# A nanobody against an Intrasporangiaceae surface antigen

The target is a surface antigen from Intrasporangiaceae, possibly one domain of it: MCRGLGLGSSASAVCSAVRSLFGPLSIGGYRAGDSGDHGAGKAADIMVDNFAEGDAIAAFVMAHAGELNVKYVIWKQRIWHPGGGWKAMADRGSPTQNHYDHVHVSVN

The starting binder is a nanobody: EVQLVESGGGLVQPGRSLTLSCAASGFTVRTVFMGWYRQAPGKQRELVAAIVKEDIVYADSVKGRFTISRDNAKNSIYLQMNSLRPEDTALYYCAALRLVELEGYWGQGTQVTVSS

Computed backbone of the complex, before any changes:
Amino acid sequence: MCRGLGLGSSASAVCSAVRSLFGPLSIGGYRAGDSGDHGAGKAADIMVDNFAEGDAIAAFVMAHAGELNVKYVIWKQRIWHPGGGWKAMADRGSPTQNHYDHVHVSVN
Amino acid sequence: EVQLVESGGGLVQPGRSLTLSCAASGFTVRTVFMGWYRQAPGKQRELVAAIVKEDIVYADSVKGRFTISRDNAKNSIYLQMNSLRPEDTALYYCAALRLVELEGYWGQGTQVTVSS
């Protein structure tokens, strides 16, 4: 299901769960040369077709953050940490950079 | 065995209401991601509403008209559909995403037709 994305076990679980219900969404994973979580196989960028999809994916991941080993979620220019709630992020200059077209999930 | 059984669909006139029901078996709905999806002829299946723990999500096209709810005692979810429009005509599916198997489950669907 999520093989070939270069993901560690926790990020692969997120990818598999999302694809099983939301269909074959485009998911970006491992990025060679990235010094952050994508470079470690610990992040997934889940492309969505609409805000309801993104909202639902974020809610699912947040509801199961412990089981999925979630570090944080970024969606609609806001970041969420377990135990900390949503916090606004600075405008990065585009809908894509502001995470209006995908849900970012980082895991520990 | 996980099963999701939808009911409550039918033919109704615009402006009328319907309540869809989804009875779950093989798991408890309390903390599971549960949702209503719909697919109209020639269109992609779309999320209508979802509930997981205390979080509820609605598609913009149904906000203010549809309400999702969960009854843990009956192990069921519901979709109250008010002010129905012809564009709400679709096959409505109940869906669940269980973390244990990392798998999504779908019901067979219940048809809603809104027409004069």
């Amino acid at each position: 299901m999520c093989r070939g994305l270069g993901l560690g076990s926790s990020a692969s679980a997120v990818c598999s769960a999302v694809r099983s219900l939301f269909g074959p969404l485009s998911i970006g994973g491992y990025r060679a040369g990235d010094s952050g979580d994508h470079g470690a196989g610990k992040a997934a960028d889940i492309m969505v077709d609409n805000f309801a999809e993104g909202d639902a994916i974020a809610a699912f991941v947040m509801a199961h953050a412990g089981e999925l080993n979630v570090k944080y979620v970024i969606w609609k220019q806001r970041i969420w940490h377990p135990g900390g709630g949503w916090k606004a992020m600075a405008d990065r200059g585009s809908p894509t950079q502001n995470h209006y077209d995908h849900v970012h999930v980082s895991v520990n | 065995e996980v099963q999701l059984v939808e009911s409550g669909g039918g033919l109704v006139q615009p402006g009328r209401s319907l309540t869809l029901s989804c009875a779950a078996s093989g798991f408890t709905v309390r903390t599971v991601f549960m949702g209503w999806y719909r697919q109209a002829p020639g269109k992609q299946r779309e999320l209508v509403a979802a509930i997981v723990k205390e979080d509820i999500v609605y598609a913009d096209s149904v906000k203010g008209r549809f309400t999702i709810s969960r009854d843990n005692a009956k192990n069921s979810i519901y979709l109250q559909m008010n002010s129905l429009r012809p564009e709400d005509t679709a096959l409505y599916y109940c869906a669940a995403l269980r973390l244990v198997e990392l798998e999504g489950y779908w019901g067979q669907g219940t048809q809603v037709t809104v027409s004069s």

The site is largely helical and draws on two stretches of the target, Ala13 to Phe22 and Ala52 to Leu68. The nanobody meets it with its three binding loops (CDR1, CDR2 and CDR3) and a little framework. Numbering runs sequentially along each chain, not by an antibody scheme.

All structures and binding effects here are computed, not measured. Each mutant is built on the best design so far, called the reference, and compared with it.

## Around the three loops

The first mutant combines V32T and E103A. Binder Val32 has no lasting contact with the target, and Glu103 only grazes target Ser20. Benchmarked against the start, the mutant ranks higher for predicted binding and becomes the reference. Thr32 still makes no firm contact and Ala103 still grazes the serine, so the contacts do not explain the gain.

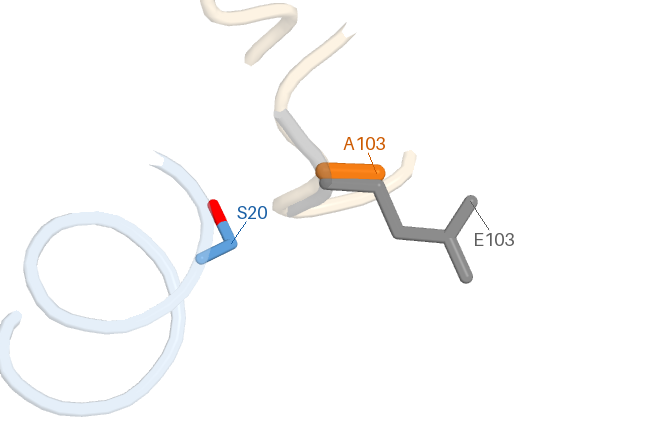
E103A beside target Ser20, with the old side chain in gray, the new one in orange and the target in blue. The close-ups each come from a single predicted structure, whose polar contacts are dashed; the text goes by what most predictions agree on, which may be fewer bonds.

Next come V52L and L99H. Binder Val52 rests on target Ala59 and Ala63, while binder Leu99 lies against target His64, Glu67 and Leu68. Predicted recognition of the target is far poorer. No reliable pose emerges, so crowding by leucine and a poor fit for the polar histidine are only possibilities.

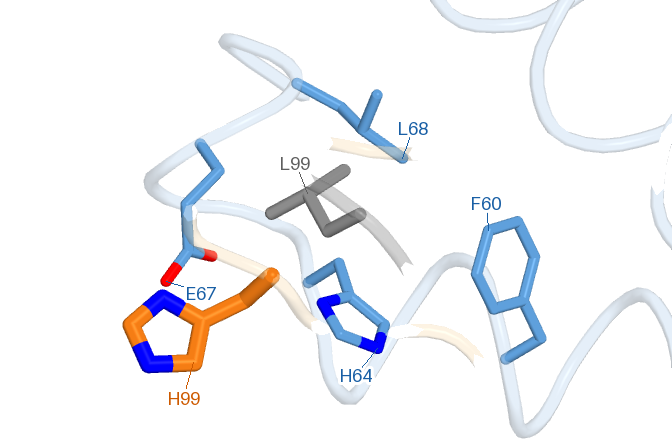
L99H with target Phe60, His64, Glu67 and Leu68.

F33L is paired with A103P. Binder Phe33 sits among target Leu21, Phe22, Ala56 and Phe60, and binder Ala103 brushes target Ser20. This mutant is expected to be a far worse binder than the reference. Its placement is uncertain. Losing an aromatic ring from a hydrophobic patch could be responsible, as could proline's restriction of the CDR3 backbone.

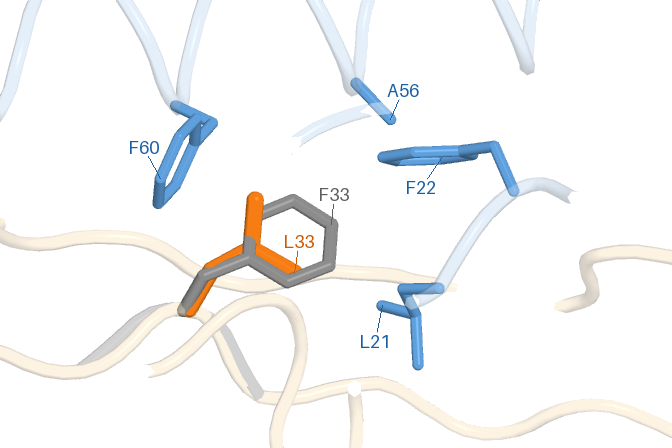
F33L laid onto the reference pose, with target Leu21, Phe22, Ala56 and Phe60.

D55T and R98L each remove a charge. Binder Asp55 leans on target Ala59, whereas Arg98 has no regular partner on the target. The mutant ranks higher for computed binding, and both replacements are carried forward. Thr55 keeps the same contact and Leu98 gains none, leaving the cause unclear.

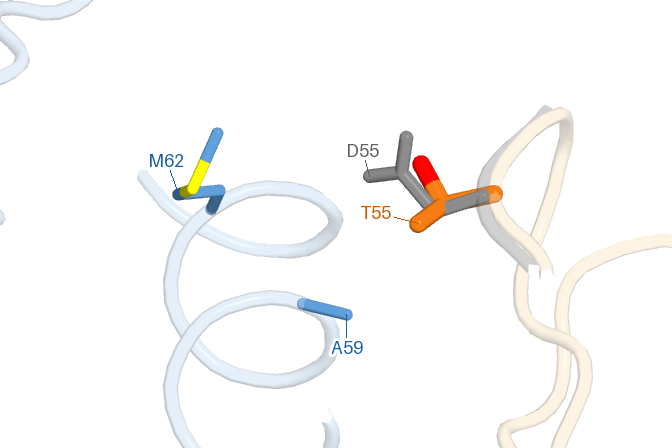
D55T with target Ala59 and Met62.

## The hydrophobic patch and the flanking hydrogen bonds

F33L now comes with K53G. Binder Phe33 occupies the hydrophobic patch, and binder Lys53 lies against target Ala63 and hydrogen bonds to its backbone. Modelled recognition is far poorer. Leu33 reaches only target Phe60, Gly53 makes no lasting contact, and binder Val52 loses target Ala63. The smaller side chains probably leave both spots underfilled.

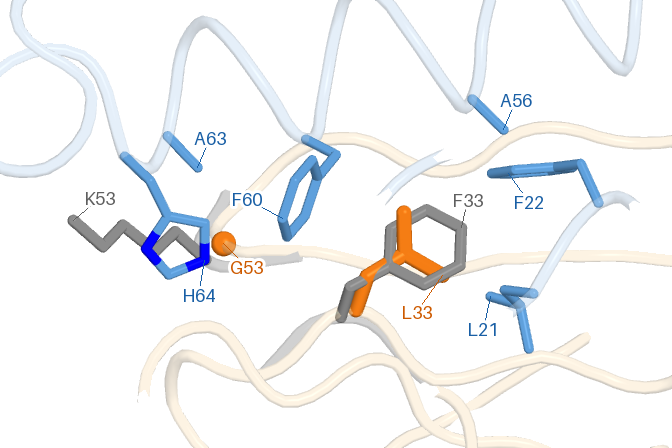
F33L and K53G with target Leu21, Phe22, Ala56, Phe60, Ala63 and His64.

Y58L and G104T alter binder Tyr58, which skims target Ala52, and binder Gly104, whose backbone hydrogen bonds to target Ser20. The mutant is predicted to bind about as well as the reference, which stays. Leu58 makes no firm contact, and Thr104 bonds to the backbone of target Leu21 instead. Other contacts come and go across the interface, and may roughly cancel.

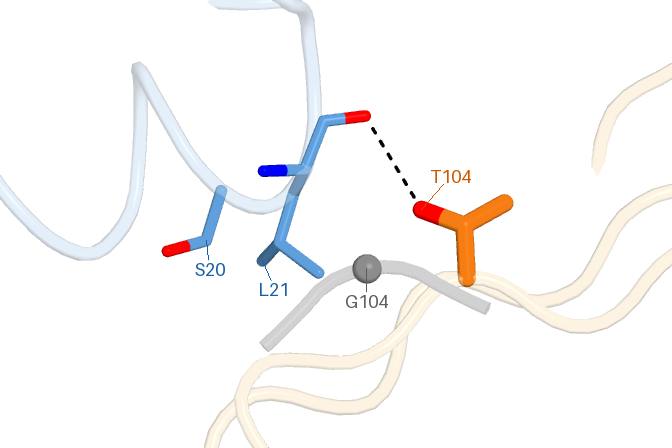
G104T with target Ser20 and Leu21.

K53R and V100S replace the lysine bonded to target Ala63 and a CDR3 valine with no stable target contact. The mutant ranks about equally for predicted binding and is not kept. Arg53 preserves both the packing and the hydrogen bond, suggesting that either long donor serves. Ser100 stays unengaged.

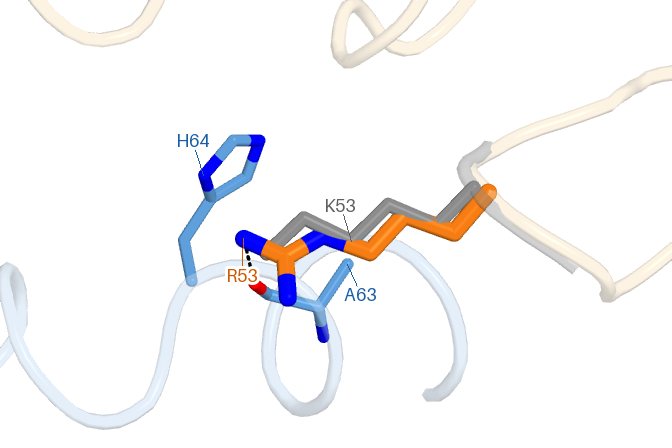
K53R with target Ala63 and His64.

F33M alone replaces the ring that meets target Leu21, Phe22, Ala56 and Phe60. Computed recognition is far poorer. Met33 touches all the same residues, so the list of partners does not explain the drop. A flat, rigid ring plausibly fits beside the target's phenylalanines in a way that a flexible chain cannot.

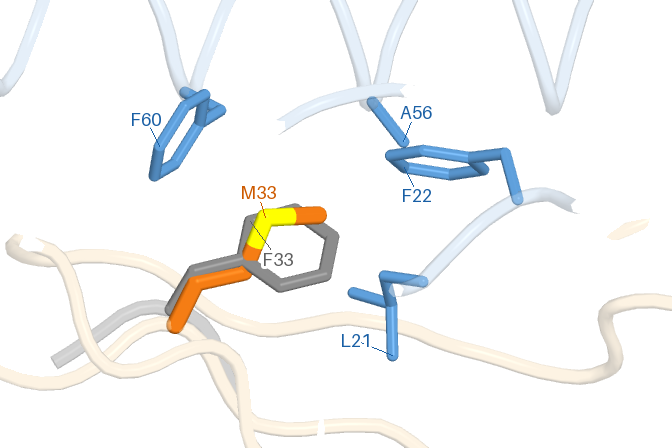
F33M with target Leu21, Phe22, Ala56 and Phe60.

K53G alone removes the side chain that reaches target Ala63. The mutant is a worse predicted binder than the reference. Gly53 offers neither packing nor a hydrogen bond, which probably accounts for the loss. The drop is smaller than with F33L alongside, implying that F33L carries its own cost.

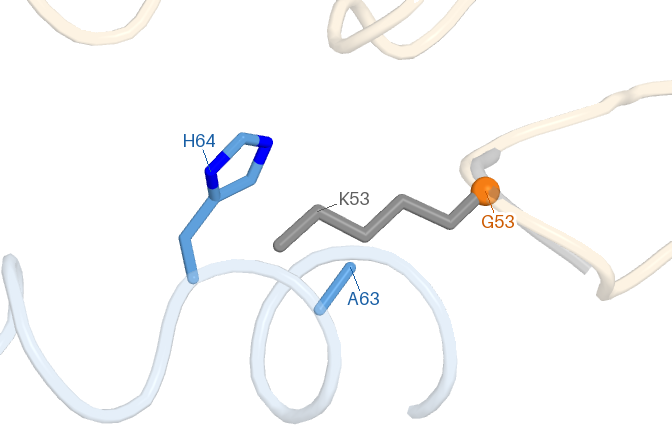
K53G with target Ala63 and His64.

## CDR2 and CDR3 along the helices

L97F and L102F enlarge two CDR3 leucines. Leu97 touches target Ala17, Leu21 and Phe60. In the current reference, Leu102 touches target Ala13 and Ala17, and its backbone bonds to target Ser20. The mutant ranks far lower for modelled binding. Phe97 adds target Ser20, while Phe102 adds target Ser16 and Leu68 but loses the hydrogen bond. The extra bulk may shift the loop out of its preferred fit.

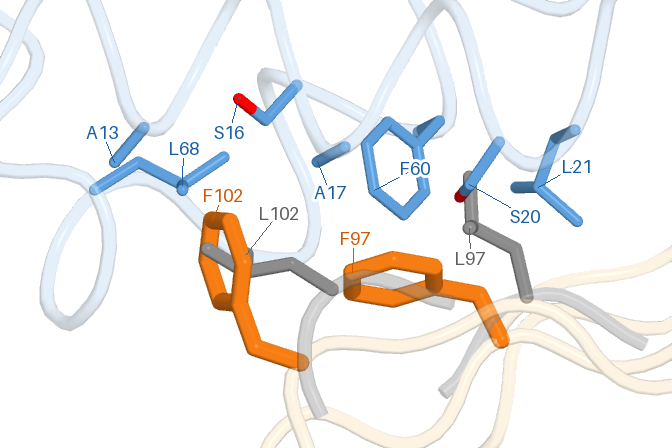
L97F and L102F with target Ala13, Ser16, Ala17, Ser20, Leu21, Phe60 and Leu68.

K53L and G104A change the binder residues that hydrogen bond to target Ala63 and Ser20, respectively. Predicted recognition is poorer. Ala104 keeps its backbone bond and adds packing against target Ser20 and Leu21. Leu53 still touches target Ala63, but its side chain cannot donate a hydrogen bond. That loss would fit the glycine and arginine results, although G104A may also contribute.

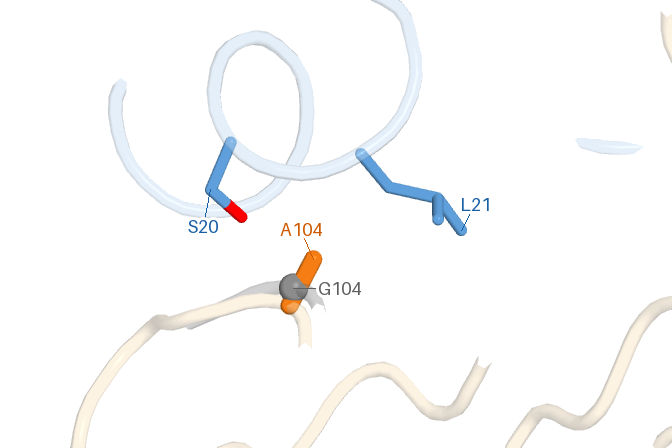
G104A with target Ser20 and Leu21.

V57H comes with G104Y. Binder Val57 sits against target Ala52, Asp55 and Ala56, and binder Gly104 bonds to target Ser20. The mutant is expected to be a far worse binder. It has no dependable pose, though one or both rings may simply lack room.

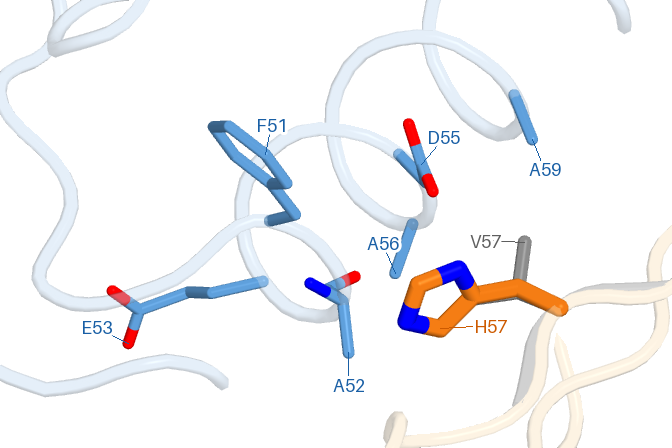
V57H laid onto the reference pose, with target Phe51, Ala52, Glu53, Asp55, Ala56 and Ala59.

V52I adds one carbon to the binder valine resting on target Ala59 and Ala63. Against the reference, it ranks lower for predicted binding. Ile52 keeps those partners and also reaches target Phe60 and His64. The space against this helix seems to suit valine, so the added contacts may reflect crowding.

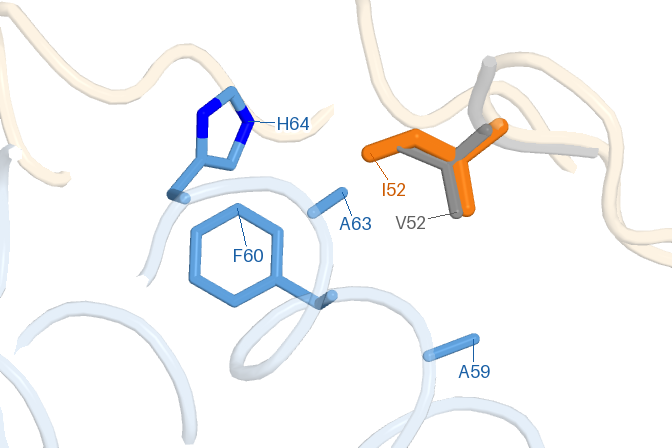
V52I with target Ala59, Phe60, Ala63 and His64.

L99V shortens the binder leucine lying against target His64, Glu67 and Leu68. Modelled recognition is better, and this mutant becomes the reference. Val99 retains those neighbours and adds target Phe60. Its compact shape may let the loop settle closer to the hydrophobic patch.

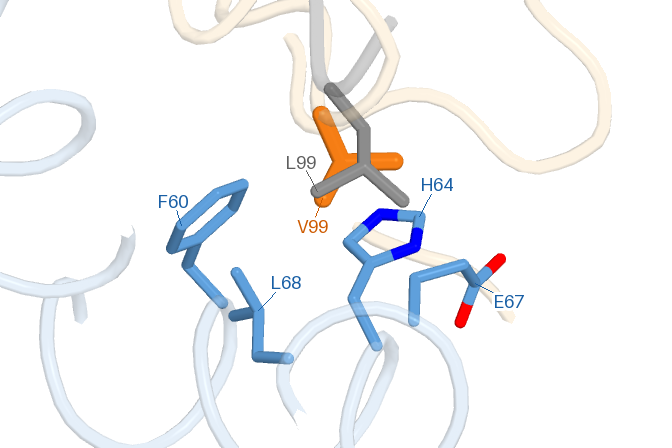
L99V with target Phe60, His64, Glu67 and Leu68.

## CDR1 and its neighbouring loops

F33A and V57I alter binder Phe33, in the hydrophobic patch, and binder Val57, now touching target Ala52 and Asp55. The mutant is predicted to bind far worse than the reference. It cannot be placed with confidence. Losing the ring is the likelier cause given the other Phe33 replacements, but V57I is not tested alone.

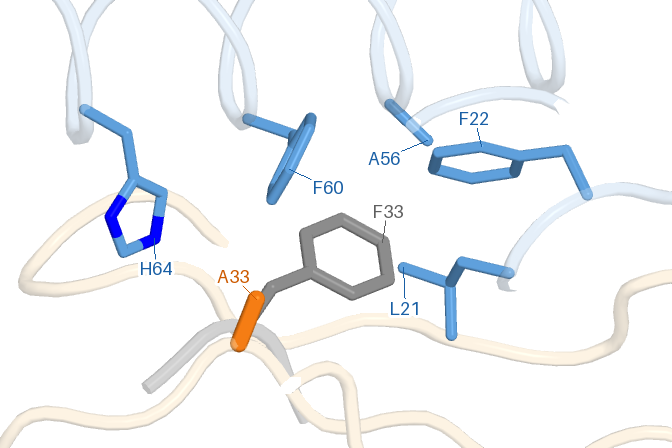
F33A with target Leu21, Phe22, Ala56, Phe60 and His64.

R30S and V100S put serine in place of binder Arg30 and Val100, neither of which holds a contact with the target. The mutant ranks about equally for computed binding, and the reference stays. Neither serine engages the target, which probably explains the tolerance.

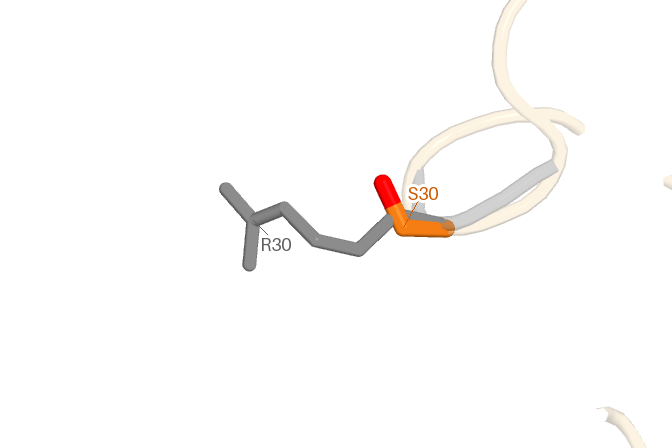
R30S, with no target residue near enough to draw.

## What this target wants from a binder

The best design overall carries V32T, D55T, R98L, L99V and E103A. It ranks far above the start for predicted binding, with a confidently modelled interface.

Its sequence is: EVQLVESGGGLVQPGRSLTLSCAASGFTVRTTFMGWYRQAPGKQRELVAAIVKETIVYADSVKGRFTISRDNAKNSIYLQMNSLRPEDTALYYCAALLVVELAGYWGQGTQVTVSS

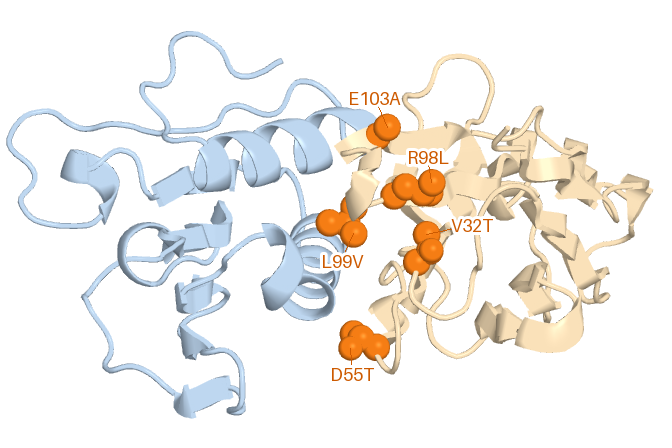
The final complex, with the target in pale blue, the binder in pale orange and side chains that differ from the start as orange spheres.

The predictions favor phenylalanine at binder position 33, facing target Leu21, Phe22, Ala56 and Phe60. Every mutant that replaces it fares far worse. At binder position 53 they favor a long hydrogen bond donor, lysine or arginine, that can reach the backbone of target Ala63.

Around these anchors, they favor modest aliphatic side chains on the binder. Valine beats isoleucine at 52 and leucine at 99. Val57, Leu97 and Leu102 also look worth keeping, though that evidence comes from paired replacements. Binder Gly104 supplies a backbone bond to target Ser20, and threonine is tolerated there alongside Y58L.

The changes to avoid, by these predictions, are removing the ring at 33, removing the donor at 53, and adding bulky rings where the binder meets the helices. Touching more of this target does not reliably improve predicted binding, and a close fit appears to matter more.